Reshaping a minibinder against an allene oxide cyclase barrel-like protein

The target is an allene oxide cyclase barrel-like domain-containing protein: MAVMAVGSTGPAQGSGARQAAGSTVRVYSTNTEESFVDVANDGPGLGDMFVFRSNLARGGHRVGHTGVVCTITSAHHDESQCLGSAKINGQGELTIQGLIAGNPKSFSFAITGGTGAYEGAQGTLTVYEVSNKVERLTFTITH

The starting design is an 88-residue minibinder: QKKIPVEAFVEAMKEVEKKQKFKDDKQKKRFKDFAESVLIFIVEQGMEIPEDDLDKLVEKFLKDHPNYKDLEDQLKELMEEAKKQANK

Backbone model:
Amino acid sequence: MAVMAVGSTGPAQGSGARQAAGSTVRVYSTNTEESFVDVANDGPGLGDMFVFRSNLARGGHRVGHTGVVCTITSAHHDESQCLGSAKINGQGELTIQGLIAGNPKSFSFAITGGTGAYEGAQGTLTVYEVSNKVERLTFTITH
Amino acid sequence: QKKIPVEAFVEAMKEVEKKQKFKDDKQKKRFKDFAESVLIFIVEQGMEIPEDDLDKLVEKFLKDHPNYKDLEDQLKELMEEAKKQANK
């Protein structure tokens, strides 16, 4: 929702053409489990995986959880491809994927789909690091 | 009924940490672990407690984390600083 309208403040609205209305799901994630899988047993390298599970919270209540796997696709560039799902209790699931390199304060993944209330979802997950274990997740959803 | 946003707690944690006089790296790390535990508690349980009932937050946190009872004063300072940050 806090997608700044900077990119959208310039264009005049086309008559007869409509952009899909966006919706926003904002939650905090708290990592509860994580593991590094060293496939070749020789330290971090190509094909190794980081595996994460987090609780999701909104308004002081747990509202879901995530599972995410990131596979190292370049040791040289410290880059991984991530795939994951966020289950929102009573609503459905959202799926995400994308690349991440280094340890950025903020990054984005594509929303690749969903189930239940989120069927047909597209858009962007923006992740903002709040602390070592806490992130703010903003799903900006289009249909 | 006003609720303190997570960002106010993050800023408060920075301000309270600046005031600490750590004797060594072990004490500093323990404070950072304490602050992280408080933030997790706020995110998962504390945001529904009204701003003017911070004593309940302190009591509940220390009940759940008895290993931090010696930091009760710092916790109270953190809560008051978060309230201050939320009102800016």

The site on the target combines strand residues, including Tyr28, Thr30, Val134 and Arg136, with loops at Gly59–Gly60 and Val130–Lys133. The binder meets it with Val6 and Glu7 on helix 1, with Glu36, Leu39, Ile40, Val43 and Glu44 on helix 2, and with Met47 and Glu48 in the following loop. All structures and binding outcomes here are computed, not measured. Each mutant is made from, and compared with, the best design so far, called the parent.

1. Might V10A/E36D/E44D/Q45I be expected to bind more poorly? Result: yes, much more poorly. In the parent, Glu36 hydrogen-bonds to the target's Ser131 and Lys133 backbone, and Glu44 forms a salt bridge with its Arg62. Aspartate keeps the charge but may lack the reach. The mutant has no reliable modelled position, and none of its mutations can be singled out.

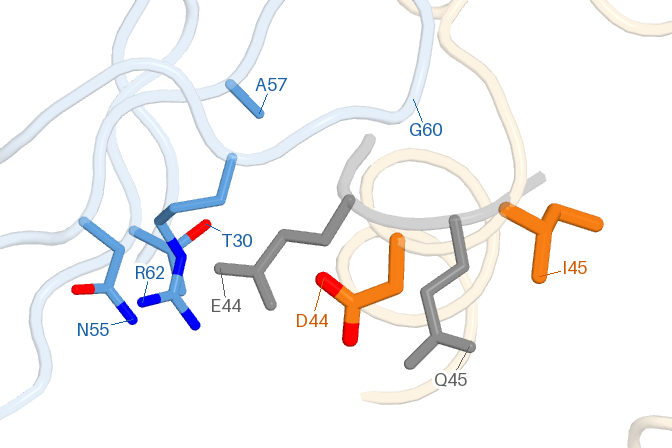
E44D and Q45I, with old side chains in gray, new ones in orange, and target residues including Gly60 and Arg62 in blue. These views use one predicted model apiece and draw its polar contacts as dashes; only those that persist from model to model count as bonds in the text.

2. Does Q45N/E48D make a better or a worse binder? Result: neither; predicted binding is comparable, and the parent stays. In the binder's loop, Glu48 rests against the target's Gly59, Gly60 and His61, whereas Asp48 hydrogen-bonds to His61, possibly an even trade. Binder position 45 only grazes the target either way.

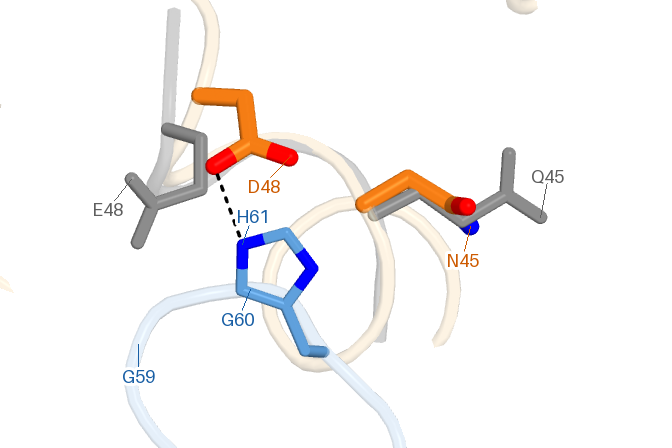
E48D and Q45N beside the target's Gly59, Gly60 and His61.

3. After E7F/L39W/I40Q/E48T, does predicted binding go down? Result: yes, sharply, and no convincing complex forms. Phenylalanine cannot reproduce the parent's Glu7 hydrogen bond to target Tyr28 or salt bridge to target Arg136. Tryptophan may also crowd the place where Leu39 meets target Val134, while glutamine makes a nonpolar packing position polar.

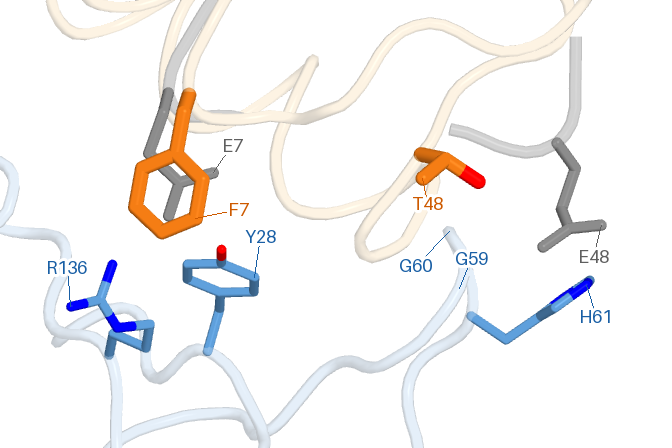
E7F and E48T laid onto the parent's pose, with the target's Tyr28, His61 and Arg136.

4. Is V6M/E44T predicted to strengthen or weaken binding? Result: to weaken it greatly, leaving the binder's placement uncertain. The parent's compact Val6 sits against the ring of target Tyr28, where a longer methionine may fit badly. Threonine also removes the charge that pairs with target Arg62, though that need not be the cause.

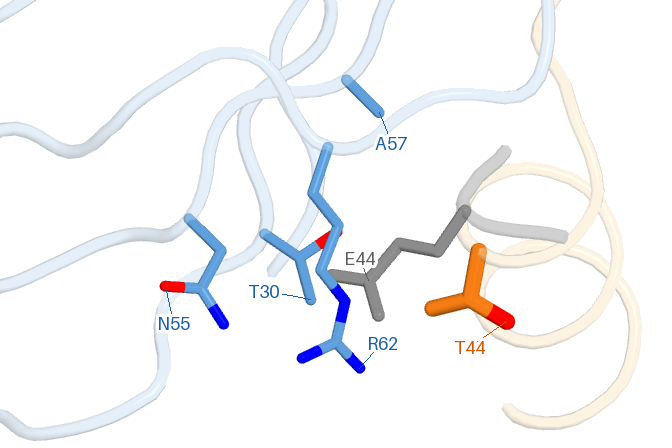
E44T near the target's Thr30, Asn55, Ala57 and Arg62.

5. Tighter or looser binding after V43I/E44K/Q45E/M47D? Result: far looser, by prediction. The binder's Ile43 still meets target Tyr28, Asp47 gains a hydrogen bond to the target's Gly59 backbone, and new contacts appear elsewhere. Lys44 loses the salt bridge to target Arg62 and might be repelled by it, but the contacts alone do not explain so large a drop.

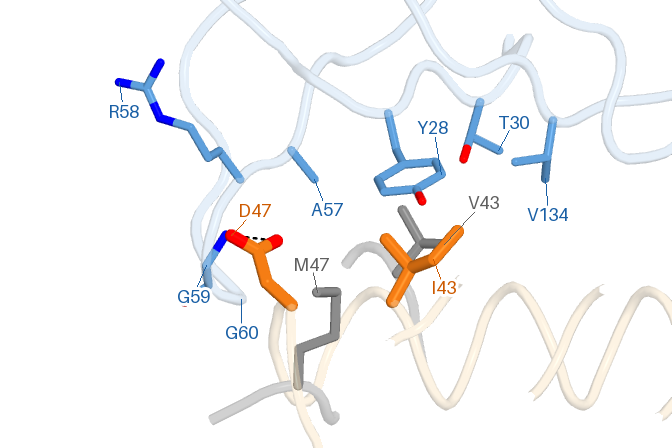
V43I and M47D with target residues including Tyr28, Arg58 and Gly59.

6. What's the verdict on E44N/G46F/M47G/E48D? Result: favorable; predicted binding improves, and this mutant becomes the parent. Asn44 exchanges the salt bridge for hydrogen bonds to the target's Thr30 and Asn55, neutral polar partners that plausibly suit a short amide. The binder's Phe46 and Gly47 only skim the target's glycine loop, and Asp48 makes no lasting contact. Elsewhere, binder Val10 and Leu39 settle against target Val130, and binder Glu36 against target Ser131. The gain belongs to the four mutations together.

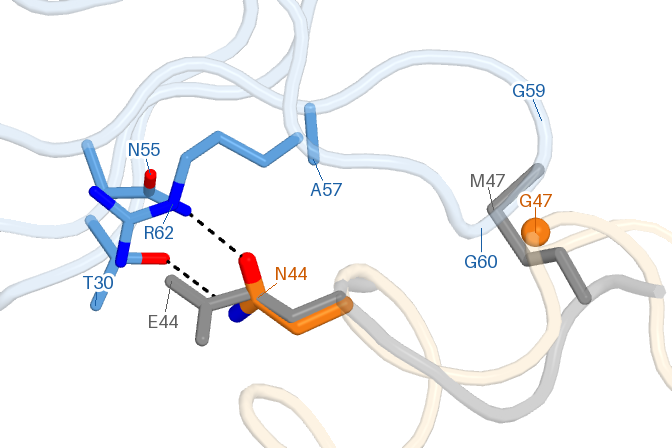
E44N and M47G near the target's Thr30, Asn55, Gly59, Gly60 and Arg62.

7. Might F9L/E36M/N44E/Q45H be expected to bind more poorly? Result: yes, far poorer binding is expected. Met36 still touches target Ser131 but loses glutamate's hydrogen bonds to that loop. Glu44 gives up asparagine's bonds without recovering its old salt bridge, and binder Ile40 loses touch with target Lys133. Lost polar contacts seem the likeliest cause, since binder positions 9 and 45 hardly engage the target.

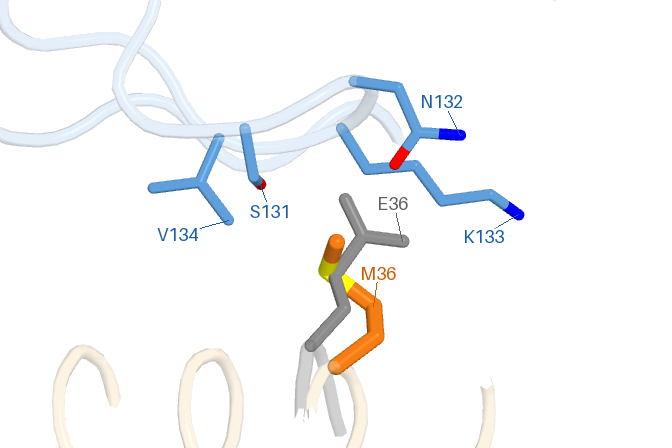
E36M beside the target's Ser131, Asn132, Lys133 and Val134.

8. Does L39V/V43K make a better or a worse binder? Result: a much worse one in the prediction, with no settled binding mode. The parent's Leu39 lies against the target's Val130 and Val134, and its Val43 against target Tyr28. Shortening one and charging the other probably spoils this nonpolar patch, since burying a lysine is costly.

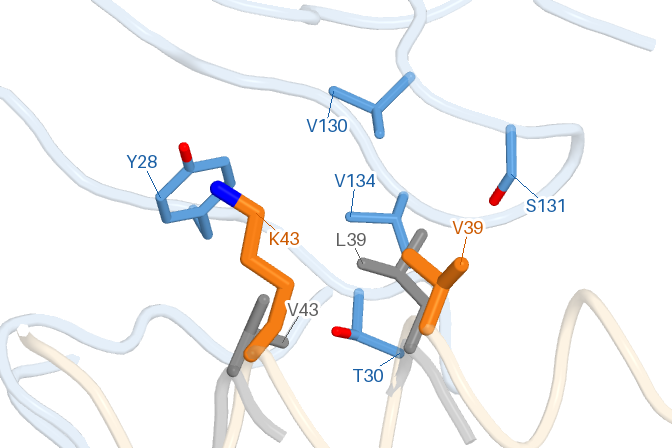
V43K and L39V laid onto the parent's pose, with the target's Tyr28, Val130 and Val134.

9. After I40V/V43E/N44L/F46H, does predicted binding go down? Result: yes, steeply, and the complex cannot be modelled with confidence. Glu43 would bring a charge to the nonpolar contact with target Tyr28, and Leu44 cannot make asparagine's side-chain hydrogen bonds. Trimming binder Ile40 may also loosen its fit against the target's Thr30, Lys133 and Val134.

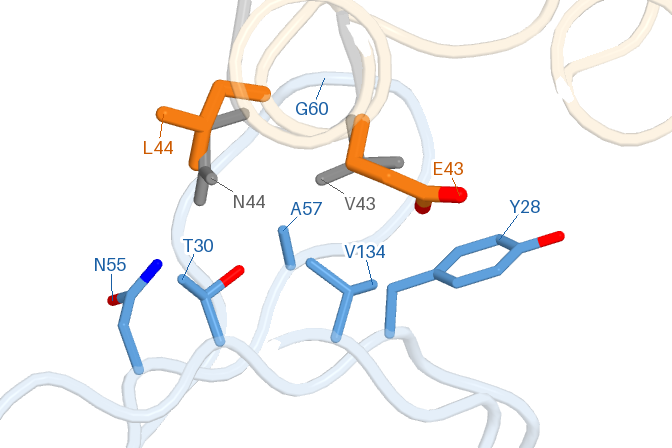
V43E and N44L laid onto the parent's pose, near the target's Tyr28, Thr30 and Asn55.

10. Is K14E/I40V/V43A/N44L predicted to strengthen or weaken binding? Result: to weaken it severely, with no dependable placement. I40V and N44L recur, now with an alanine that offers target Tyr28 less surface than valine does. Thinner packing along helix 2 could be responsible, though the charge also reverses at binder Lys14, which brushes target Tyr128.

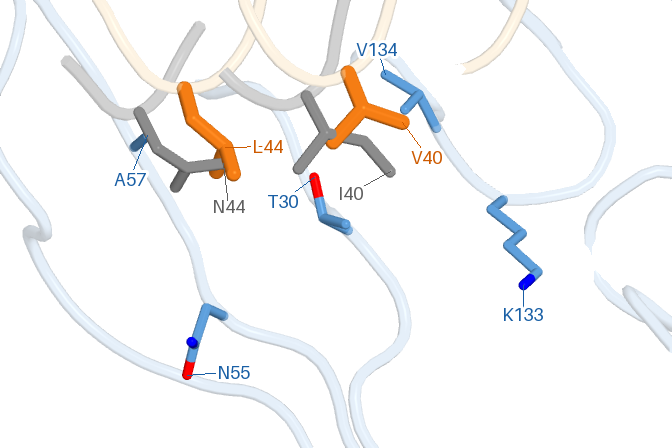
N44L and I40V with the target's Thr30, Asn55, Lys133 and Val134.

11. Tighter or looser binding after E7D/K14H/L39A/I40A? Result: predicted to be much looser, with no credible docked structure. The alanines strip away most of two side chains that cover the target's Thr30, Val130 and Val134. Asp7 keeps its charge but may be too short to engage both Tyr28 and Arg136 on the target.

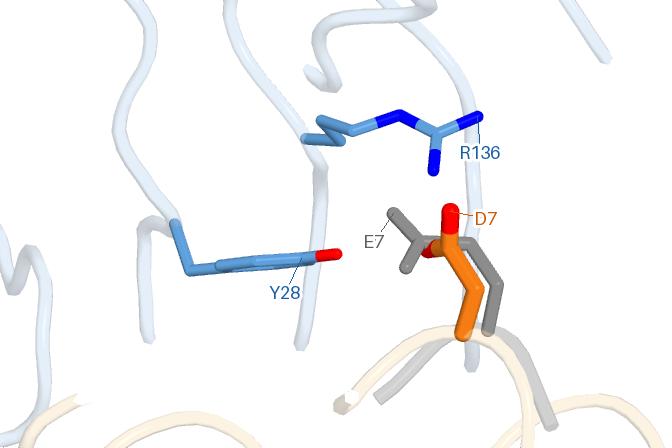
E7D laid onto the parent's pose, beside the target's Tyr28 and Arg136.

12. What's the verdict on K14L/L39V? Result: unfavorable, with far weaker predicted binding. Val39 still reaches target Val134 but no longer Val130, and its neighbor Ile40 comes away from the target's Lys133 and Val134. Leucine's extra length may help seat this whole turn of helix 2. K14L, which removes a faint contact with target Tyr128, could contribute too.

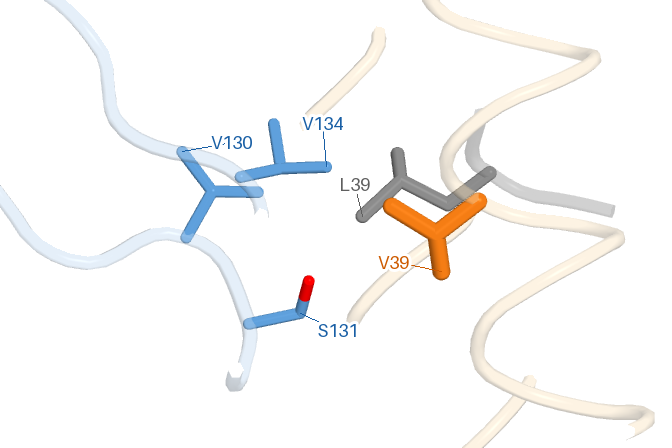
L39V with the target's Val130, Ser131 and Val134.

13. Might L39Y/I40Y be expected to bind more poorly? Result: yes, by a wide margin, and no trustworthy complex emerges. The parent's Leu39 and Ile40 both nestle against target Val134 and nearby residues. Two bulky rings with polar hydroxyl tips are probably more than that space can hold.

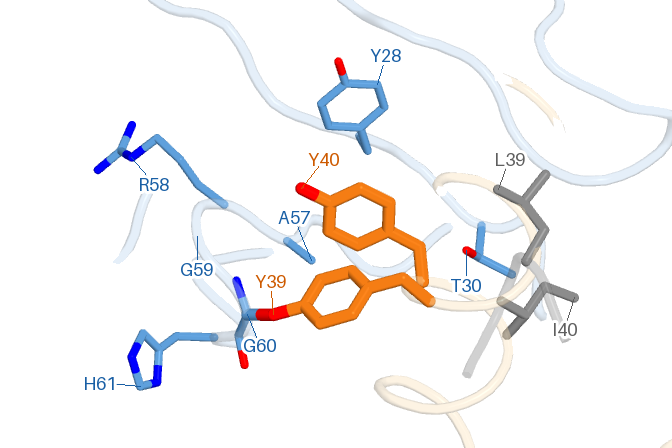
I40Y and L39Y with target residues including Tyr28, Thr30 and Ala57.

14. Does E36Y/N44H make a better or a worse binder? Result: a far worse predicted binder, with no clear position on the target. The parent's Glu36 hydrogen-bonds to the target's Ser131 and the backbone of Asn132 and Lys133, while its Asn44 bonds to target Thr30 and Asn55. Tyrosine and histidine can form hydrogen bonds too, but their rings presumably cannot match that geometry.

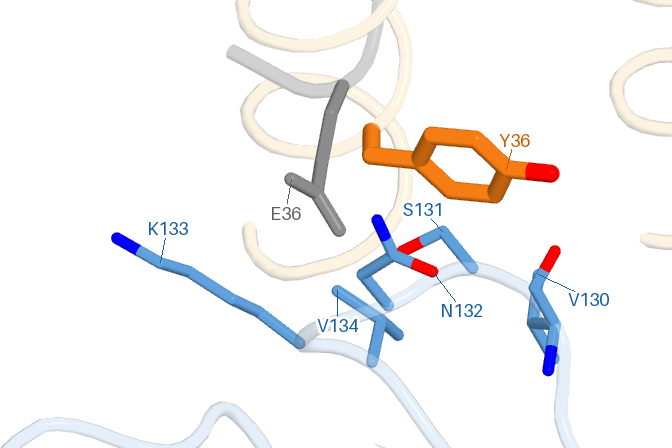
E36Y laid onto the parent's pose, beside target residues Val130 through Val134.

15. After E7R/G47V, does predicted binding go down? Result: yes, a long way, and the binding mode becomes uncertain. Arg7 would face target Arg136, likely turning attraction into repulsion. Valine may also restrict the binder's loop, where Gly47 passes close to the target's Gly59 and Gly60.

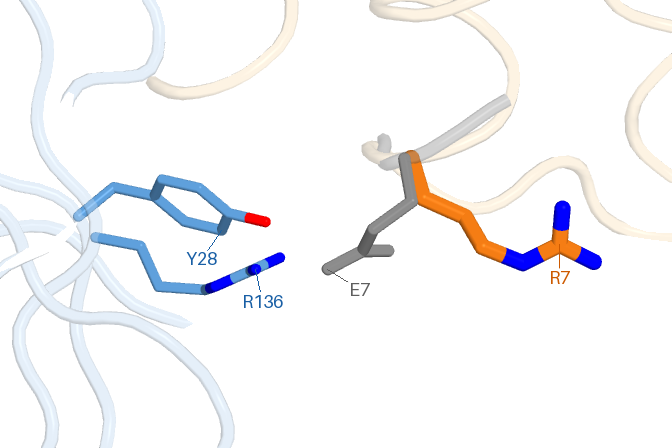
E7R laid onto the parent's pose, with the target's Tyr28 and Arg136.

16. Is K14F/L39Y predicted to strengthen or weaken binding? Result: to weaken it greatly, with no reliable fit. Binder Ile40 is intact this time, which adds to the suspicion that a ring at position 39 crowds the target's Val130 and Val134. The effect of Phe14, replacing a lysine that just reaches target Tyr128, cannot be separated out.

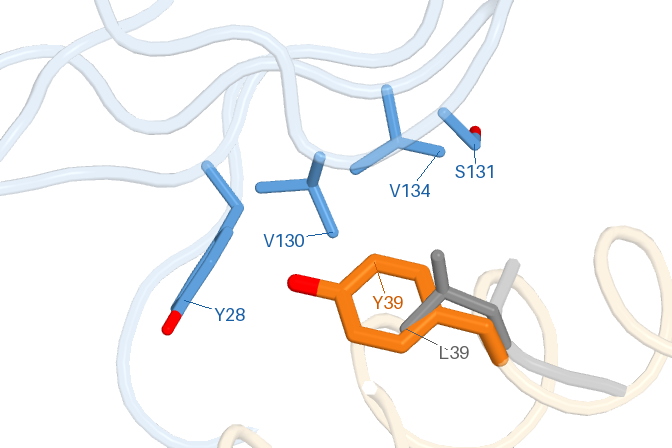
L39Y laid onto the parent's pose, near the target's Tyr28, Val130 and Val134.

17. Tighter or looser binding after V43L/N44M/Q45L/G47D? Result: far looser binding is expected, and no well-defined complex appears. Leucine keeps binder position 43 nonpolar but changes the shape presented to target Tyr28, while Met44 lacks the amide that bonds to target Thr30 and Asn55. Either could matter, as could the mutations at the lightly engaged positions 45 and 47.

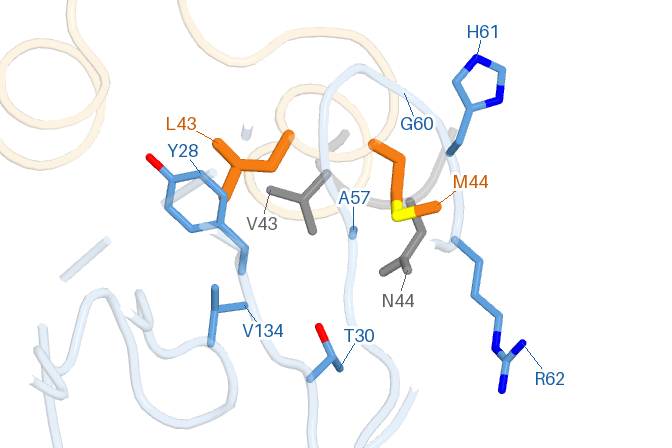
N44M and V43L with target residues including Tyr28, Thr30 and Arg62.

18. What's the verdict on V10G/Q20M? Result: strongly favorable; predicted binding improves greatly, and this mutant becomes the parent. Gly10 keeps only a trace of valine's contact with target Val130, while binder Glu7 now presses against the target's Tyr28, Tyr128 and Arg136. Removing the side chain may let helix 1 settle closer. Helix 2 gives a little ground, losing Glu36's packing with target Ser131, its bond to the Asn132 backbone, and Ile40's contact with target Lys133. Met20, in a binder loop, has no persistent target contact, like the glutamine it replaces, but may help indirectly.

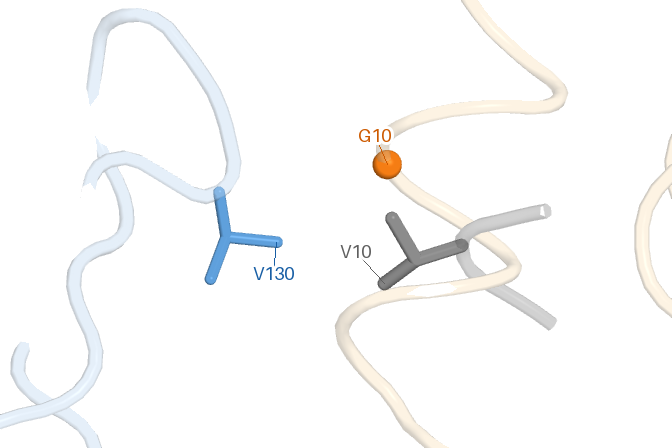
V10G beside the target's Val130.

The best design is mutant 18, which carries V10G/Q20M/E44N/G46F/M47G/E48D and is predicted to bind far better than the start, in a confidently modelled complex: QKKIPVEAFGEAMKEVEKKMKFKDDKQKKRFKDFAESVLIFIVNQFGDIPEDDLDKLVEKFLKDHPNYKDLEDQLKELMEEAKKQANK

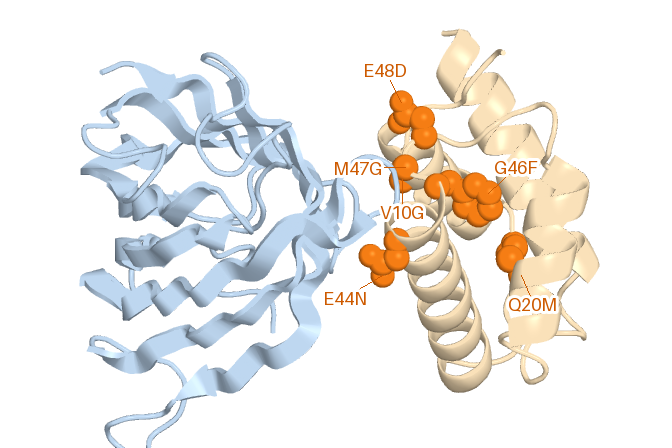
The whole final complex, with the target in pale blue, the binder in pale orange, and side chains that differ from the start as orange spheres.

On binder helix 1, the predictions favor a compact Val6 against target Tyr28, and a glutamate at position 7 that hydrogen-bonds to the same tyrosine and pairs with target Arg136. Glycine at 10, tested only together with Met20, accompanies closer packing of that glutamate. In the final complex, binder Met13 also rests on target Ser131, and binder Glu11 forms a salt bridge with target Lys105, although the binder's Lys14 puts a like charge nearby.

On helix 2, they favor Glu36 as a hydrogen-bond partner for target Ser131, followed by aliphatic side chains of the proper size: Leu39 against the target's Val130 and Val134, Ile40 against its Thr30, and Val43 against its Tyr28. The starting salt bridge to target Arg62 and the close packing on the target's glycine loop appear dispensable. Binder Asn44 arrives in a favorable combination, but its hydrogen bonds are not among the final design's main contacts.

What to avoid is inferred from combined mutations, so no single one is proven harmful. The predictions disfavor mutants that shorten Glu7 or Glu36 or take away their negative charge, that shrink Leu39 or Ile40 or turn them aromatic, or that charge or resize Val43. They favor keeping a closely fitted aliphatic patch with a full-length glutamate on either side.